Reshaping a minibinder against a hemerythrin-like protein

The surface our binder covers is mostly helical, with small hydrophobic side chains among glutamines and charged residues. It belongs to the target, a hemerythrin-like domain-containing protein from Rhodospirillales, and our 92-residue minibinder meets it with beta strands and loops.

Here is the target: MIGSEDDMLKLTQDMMVGHPIIDADHKKLISIINQFLVTAKTCKTLEGEVDGQNEAAMHVTLKQLITYTHEHFEREEKIQRECMYPYFDMHAKEHRVLKAQLEEMASSYFITKSRKVNRQSLNEMSEFLRMWLFNHIMKFDMNYRDWVCPKGD

And here is the starting binder: NDNDFFVVELRIGNRELAVIMSDRRVTLVIFDEDTGEMATFIFPKDEDEPSQILAANGEVSDDMFSFALRRHSLVRDFTEEELRALKEFLDQ

The predicted pose of the binder on its target:
């Protein structure tokens, strides 16, 4: 088994908002997502089935992602309000959508189990999580940079 | 049902831990809320299966509190009392 740093997310320069609290939060979210990705990639499927402990570890990791995402979005929204970002309402609405997506993933795969955890769905969850944060940063977070980033002191 | 494991969540300092235990292995998921570092440690009870760290560091020996675990950045600054408490909890 080859470890796969090639599949791991990194916070690249073009993803940096430029606010120290926000960029630190994004690094932490990436770390949690990467833990899910490495677990999903390395967990062994036997006849297409993932054992229950690996499922539980991925569920724990996804719960941590949900918790930290909520905390990050609250910090981000507080910063936006303090800076009078005019598109705050639209951004907060996007945050609710993003949280709901993670909660639906956790519910359907790990709580109700209406969707099975197998190699195919692990790949689907992994692809979703890879793009989940990147798309939010690039489509929404970059829009508020001019409002929240100090112009040097 | 196929669930022969249980999960216990606890906190040691600034780290949140989830311990997933079965008669086949112990899986330890640790998250440092200050740094954001996270790793999963897998300790099979079958001595023929290697331990694993799912993050960066490769395999850990057959002892849950082996040298490699104690060196890992997520656990190396646990006090001896914290390590002993975790070990005692895991052994029940």
């Amino acid at each position: 088994m080859i470890g796969s740093e090639d599949d791991m997310l990194k916070l690249t320069q073009d993803m940096m908002v430029g606010h120290p609290i926000i960029d630190a939060d994004h690094k932490k979210l990436i770390s949690i997502i990467n833990q899910f990705l490495v677990t999903a990639k390395t967990c062994k499927t036997l006849e297409g089935e993932v054992d229950g402990q690996n499922e539980a570890a991925m569920h724990v990791t996804l719960k941590q992602l949900i918790t930290y995402t909520h905390e990050h979005f609250e910090r981000e929204e507080k910063i936006q309000r303090e800076c009078m970002y005019p598109y705050f309402d639209m951004h907060a609405k996007e945050h609710r959508v993003l949280k709901a997506q993670l909660e639906e993933m956790a519910s359907s795969y790990f709580i109700t189990k209406s969707r099975k955890v197998n190699r195919q769905s692990l790949n689907e969850m992994s692809e979703f999580l890879r793009m989940w944060l990147f798309n939010h940063i690039m489509k929404f977070d970059m829009n508020y940079r001019d409002w929240v980033c100090p112009k040097g002191d | 049902n196929d669930n022969d494991f249980f999960v216990v969540e606890l906190r040691i300092g600034n780290r949140e831990l989830a311990v997933i235990m079965s008669d086949r292995r112990v899986t330890l998921v640790i998250f440092d809320e200050d740094t954001g570092e996270m790793a999963t440690f897998i300790f099979p009870k079958d001595e023929d299966e290697p331990s694993q760290i799912l993050a960066a560091n490769g395999e850990v020996s057959d002892d849950m509190f082996s040298f490699a675990l104690r060196r890992h950045s997520l656990v190396r600054d646990f006090t001896e009392e914290e390590l002993r408490a975790l070990k005692e909890f895991l052994d029940q």

Nothing here was measured: structures and binding outcomes alike are computational predictions. Each round alters the best design so far, which we call the parent. Changes are always in the binder, and the residues they touch are the target's.

We begin with p.Met38Ala/p.Ala55Thr. Met38, on the fourth strand, rests against target Ile32, Gln35 and Thr61, while loop residue Ala55 grazes Gln35. The modelled interface improves, and this becomes the parent. Ala38 keeps only Gln35, Thr55 brushes Gln35 and Val38, and the binder's Ala56 now meets target Asn34. Less bulk at 38 may let the sheet settle differently, although either change could be responsible.

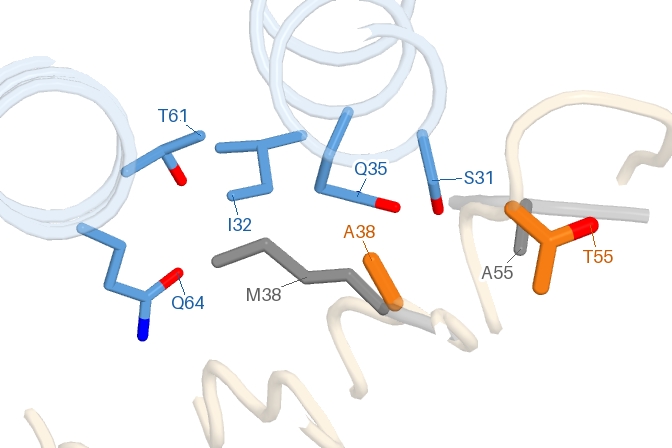
Here is p.Met38Ala/p.Ala55Thr near target Ile32, Gln35 and Thr61, with old side chains gray, new ones orange and target residues blue. Throughout, dashed lines are the polar contacts of just the one model drawn; the description keeps to bonds found in a majority of the models.

Round two is p.Phe31Leu/p.Glu33Val. Phe31, on the third strand, lies against target Ile32 and Tyr68. Loop residue Glu33 makes a backbone hydrogen bond to target Lys28 and sits near Glu71. The modelled interface is essentially unchanged, so the parent stays. Leu31 trades Tyr68 for Gln64, and Val33 keeps the backbone bond while removing a negative charge beside Glu71. A loss and a gain may be cancelling.

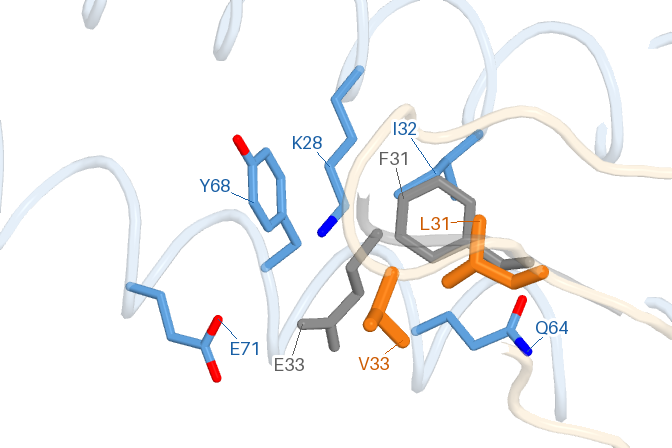
We see p.Phe31Leu/p.Glu33Val with target Lys28, Ile32, Gln64, Tyr68 and Glu71.

Next comes p.Gln25's first appearance, in p.Arg25Gln/p.Glu33Arg. Arg25, on the third strand, forms a salt bridge with target Asp51 and contacts Gln53 and Asn54; Glu33 still faces Glu71. This pair improves the modelled interface and is carried forward. Gln25 gives up its salt bridge but hydrogen-bonds to Gln53, while Arg33 pairs with Glu71. Turning repulsion into attraction at 33 is the likely benefit.

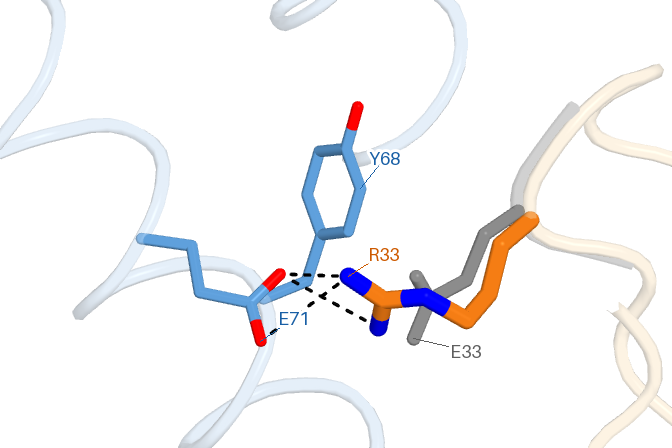
This view shows p.Glu33Arg beside target Tyr68 and Glu71.

In p.Asp2Leu/p.Glu9Arg, two acids are replaced. Loop residue Asp2 lies against the like-charged target Asp51, and Glu9, on the first strand, forms a salt bridge with target Lys63. The modelled interface deteriorates, and we keep the parent. Leu2 only skims Gly52, and Arg9 puts a positive charge next to Lys63, which probably outweighs any relief near Asp51.

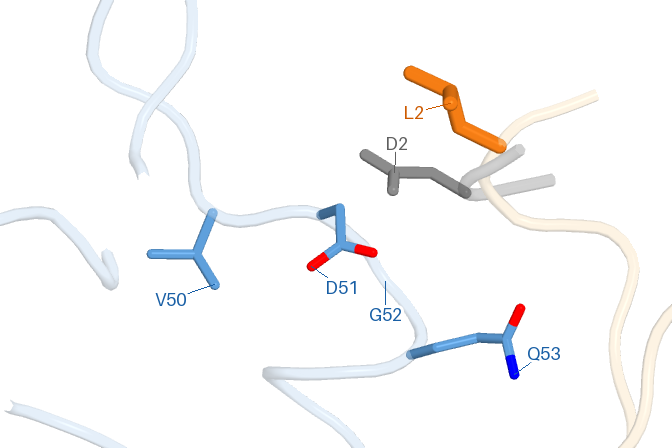
The change p.Asp2Leu appears with target Asp51, Gly52 and Gln53.

Round five combines p.Glu16Lys/p.Ile20Val/p.Ala39Leu. On the second strand, Ile20 nestles against target Gln53, Ala56 and Ala57, and Glu16 just reaches Gln64. Ala39, on the fourth, grazes target Gln35. The modelled interface deteriorates sharply, and all three are dropped. The binder can no longer be placed reliably, so no contacts explain why. Shortening Ile20 might loosen its fit, but the other changes remain suspects.

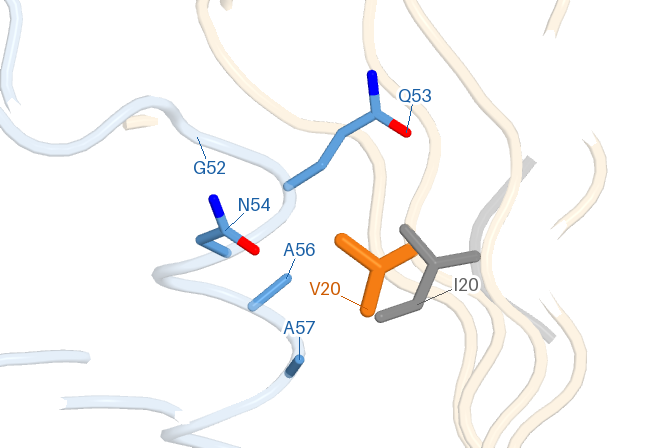
Laid onto the parent's pose, p.Ile20Val is shown with target Gln53, Ala56 and Ala57.

Now take p.Glu16Leu/p.Gly36Tyr. Glu16 has its light contact with target Gln64, and Gly36, on the fourth strand, makes a backbone hydrogen bond to target Ser31. Here the modelled interface deteriorates, so the parent stands. Leu16 leans on Gln64 and Tyr36 on Lys28, but the binder's Asp34 loses its bond to Lys28, and its Phe31 leaves target Tyr68. A ring in place of glycine may displace its neighbours.

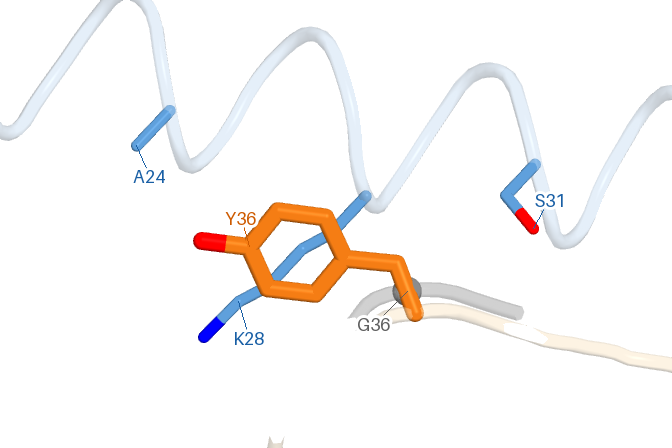
Target Ala24, Lys28 and Ser31 are drawn around p.Gly36Tyr.

Round seven brings p.Val29Leu/p.Arg33Leu. Val29, on the third strand, covers target Ala57 and Val60, while Arg33 pairs with Glu71. We get a large deterioration of the modelled interface and keep neither. Leu29 touches the same partners, and Leu33 retains the backbone bond but not the salt bridge. That loss probably matters, and extra bulk at 29 may also fit poorly against the helix.

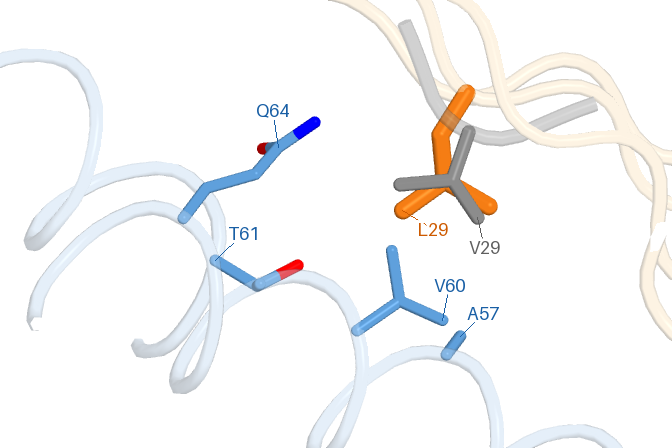
Here p.Val29Leu is seen with target Ala57, Val60, Thr61 and Gln64.

With p.Phe5Leu/p.Phe31Gln, we replace two rings. Loop residue Phe5 lies over target Gly52, Gln53 and Ala56, and Phe31 against Ile32 and Tyr68. The modelled interface deteriorates severely, leaving the parent in place. No trustworthy bound arrangement emerges. Removing two broad hydrophobic contacts at once is a plausible cause, though we cannot apportion it.

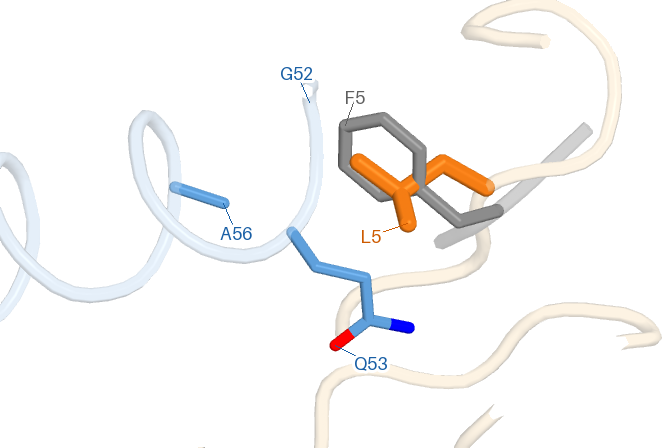
This is p.Phe5Leu beside target Gly52, Gln53 and Ala56.

Round nine is p.Glu16Met/p.Gln25Arg. Glu16 grazes target Gln64, and Gln25 hydrogen-bonds to Gln53. The modelled interface improves, giving us a new parent. Met16 lies along Gln64 and Thr67, while the restored Arg25 only brushes Gln53 in this model. Backbone hydrogen bonds also appear from binder Asp2 to target Gln53 and from binder Val29 to target Gln64. Methionine's flexible, nonpolar reach may suit this stretch of helix.

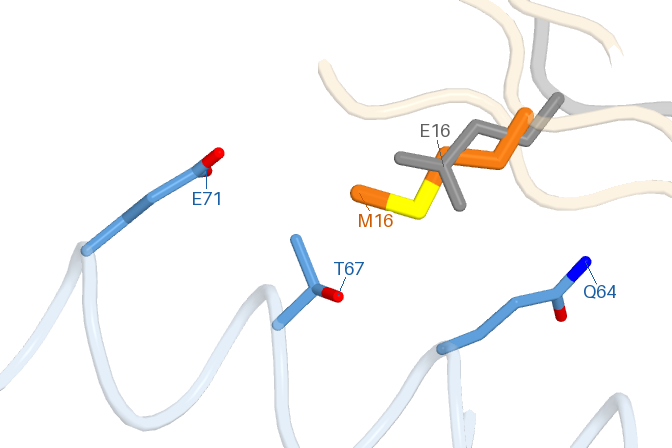
We see p.Glu16Met with target Gln64, Thr67 and Glu71.

Then comes p.Phe5Pro/p.Glu59Ser, both in loops. Phe5 covers target Gly52, Gln53 and Ala56, whereas Glu59 has no consistent partner. With these, the modelled interface deteriorates, and they are set aside. Pro5 no longer reaches target Ala56, and Ser59 finds no lasting contact. Proline's smaller surface and constrained backbone are the likelier explanation.

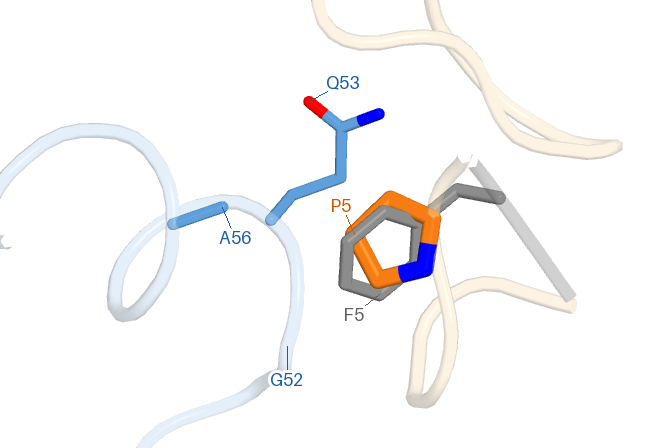
Target Gly52, Gln53 and Ala56 accompany p.Phe5Pro.

Round eleven tries p.Leu17Val/p.Asp34Glu/p.Phe89Glu. Leu17, on the second strand, skims target Gln64; loop residue Asp34 makes a backbone bond to target Lys28; and Phe89, in the binder's second helix, has no regular target contact. The modelled interface improves, and all three join the parent. Val17 and Glu34 do what their predecessors did, and Glu89 gains no partner, so the contacts do not explain this result.

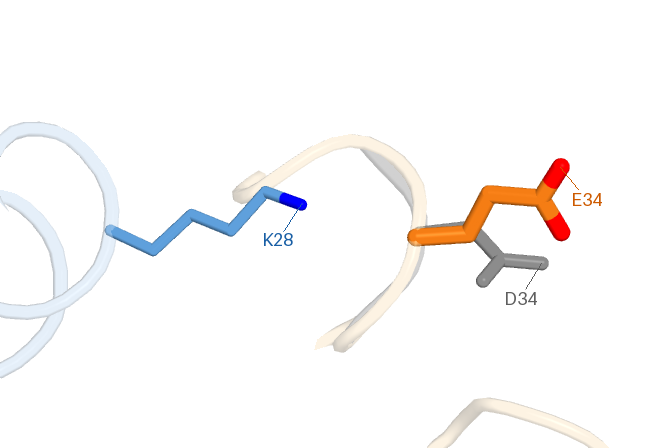
The change p.Asp34Glu is shown next to target Lys28.

Consider p.Gly36Tyr/p.Ala56Asn. Gly36 bonds to target Ser31, and the binder's Ala56, in a loop, sits against target Met8 and Asn34. The deterioration of the modelled interface is large, and neither is kept. Tyr36 adds contacts with Lys27 and Lys28, and Asn56 retains its partners, but binder Arg33 now lies near the positive Lys28 and binder Met16 loses target Thr67. Both designs carrying Tyr36 fare poorly, suggesting limited room there, although it is never tested alone.

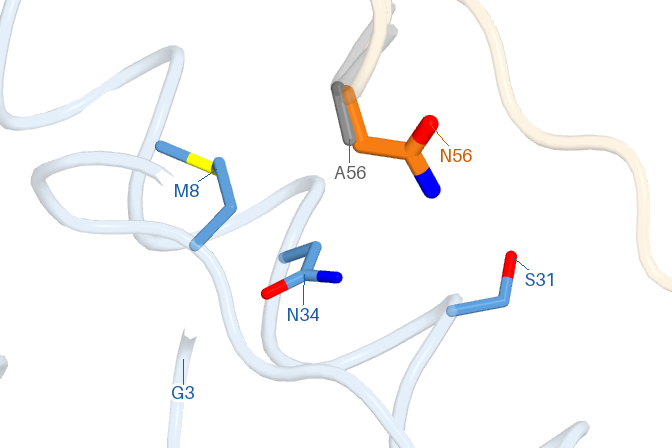
Here is p.Ala56Asn with target Met8, Ser31 and Asn34.

Round thirteen makes the changes p.Asp2Glu/p.Leu54Val. Both old residues form backbone hydrogen bonds, Asp2 to target Gln53 and Leu54, on the fifth strand, to target Gln35. The modelled interface holds about level, and the parent remains. Both bonds survive, Glu2 adds another to Gln53, and Val54 meets Val38. However, binder Arg25 loses the bonds to target Asp51 and Gln53 that it makes in the current parent, perhaps offsetting those gains.

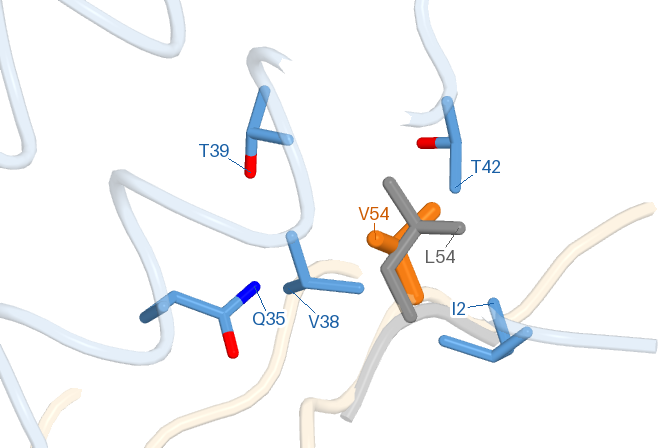
This view places p.Leu54Val near target Gln35, Val38 and Thr39.

We turn to p.Glu9Lys/p.Ile30Ala. Glu9 pairs with target Lys63, and Ile30, on the third strand, lightly touches Gln64. The modelled interface deteriorates, so we discard both. Ala30 keeps the light contact, but Lys9 sets positive against positive. As with arginine at this position, the reversed charge is the probable cost.

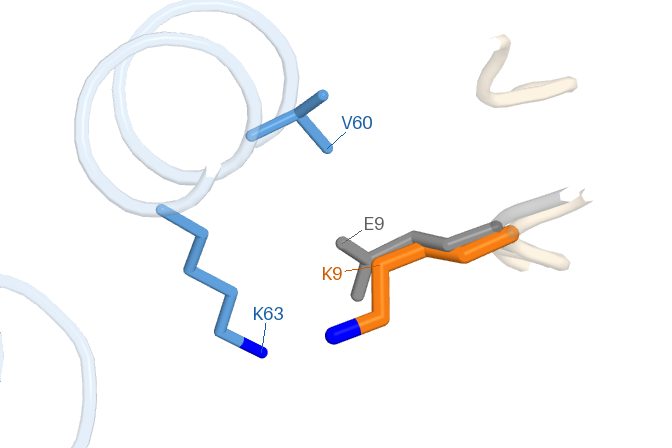
Target Val60 and Lys63 are drawn with p.Glu9Lys.

Round fifteen is p.Ile20Tyr/p.Arg33Lys. Ile20 fits against target Gln53, Ala56 and Ala57, and Arg33 engages Lys28, Tyr68 and Glu71. The modelled interface deteriorates steeply, and the parent is retained. With no dependable placement of the binder, we can only infer that tyrosine is too large for the alanine patch, or that lysine cannot reproduce arginine's contacts.

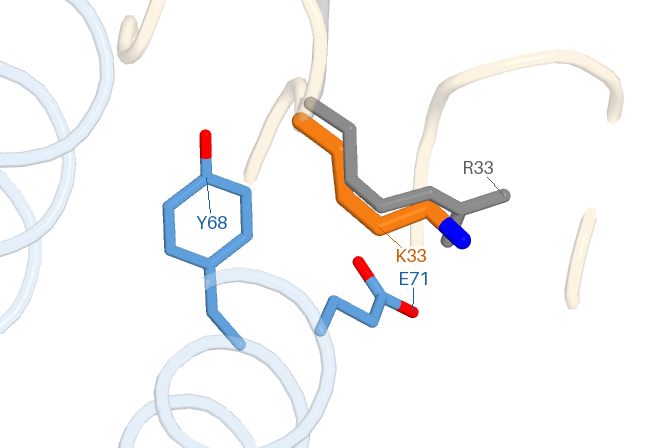
We see p.Arg33Lys alongside target Tyr68 and Glu71.

Next is p.Phe5Gln/p.Gly58Asn. Phe5 still spans target Gly52, Gln53 and Ala56, and loop residue Gly58 grazes target Met1. Again the modelled interface deteriorates, and the pair is dropped. Gln5 hydrogen-bonds to the backbone of Gly52 and Gln53 but loses Ala56, while Asn58 has no stable partner. New polar bonds apparently do not replace the ring's coverage.

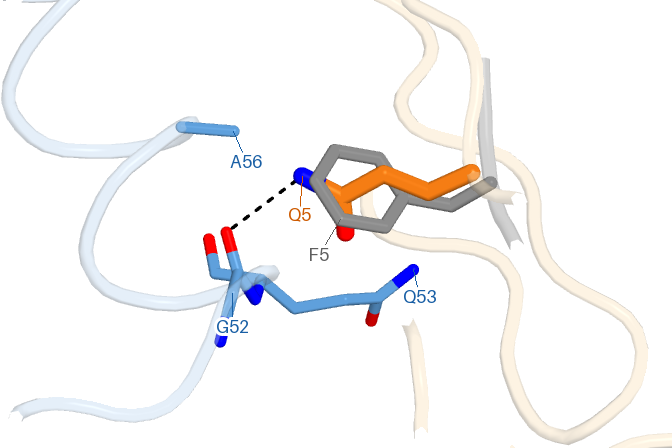
Here p.Phe5Gln appears with target Gly52, Gln53 and Ala56.

Round seventeen pairs p.Phe31Leu/p.Ala38Leu. Phe31 now contacts target Lys28, Ile32 and Tyr68, and Ala38 rests on Gln35. The modelled interface deteriorates greatly, and the parent stays. Leu38 reaches Ile32 as well as Gln35, while Leu31 touches only Gln64. Since Leu31 was tolerated in round two, renewed bulk at 38 is the stronger suspect, although the surrounding sequence differs.

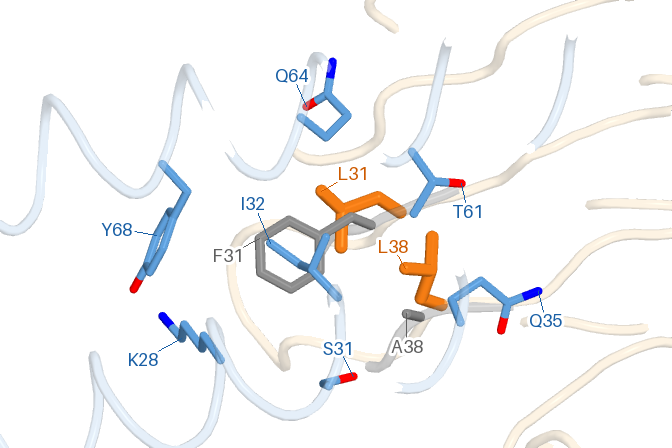
The pair p.Phe31Leu/p.Ala38Leu is shown with target Lys28, Ile32, Gln35, Gln64 and Tyr68.

The best design is therefore the parent from round eleven: NDNDFFVVELRIGNRMVAVIMSDRRVTLVIFDRETGEAATFIFPKDEDEPSQILTANGEVSDDMFSFALRRHSLVRDFTEEELRALKEELDQ

It carries p.Glu16Met/p.Leu17Val/p.Glu33Arg/p.Asp34Glu/p.Met38Ala/p.Ala55Thr/p.Phe89Glu. Its modelled interface improves greatly on the start and is predicted with confidence.

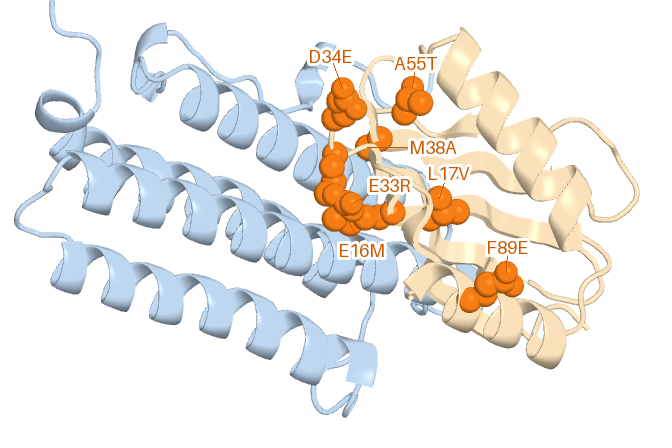
The whole final complex shows the target in pale blue, the binder in pale orange, and side chains that differ from the start as orange spheres.

So what does this target want? The predictions favor hydrophobic cover for target Ala56, Ala57 and Val60, supplied by a ring at binder position 5 and by binder Ala18, Ile20 and Val29. They favor complementary charges: binder Glu9 opposite target Lys63, and binder Arg33 opposite target Glu71. Binder Arg25 also pairs with target Asp51, though less consistently. The preferred design has a flexible methionine at 16, phenylalanine at 31 and small residues at 36 and 38, with backbone hydrogen bonds to target Lys28, Ser31 and Gln35.

The predictions argue against a positive charge at binder position 9, losing the ring at 5, resizing 20 or 29, and adding bulk at 36 or 38. Because every round combines changes, each of these preferences remains an inference, best supported where different rounds point the same way.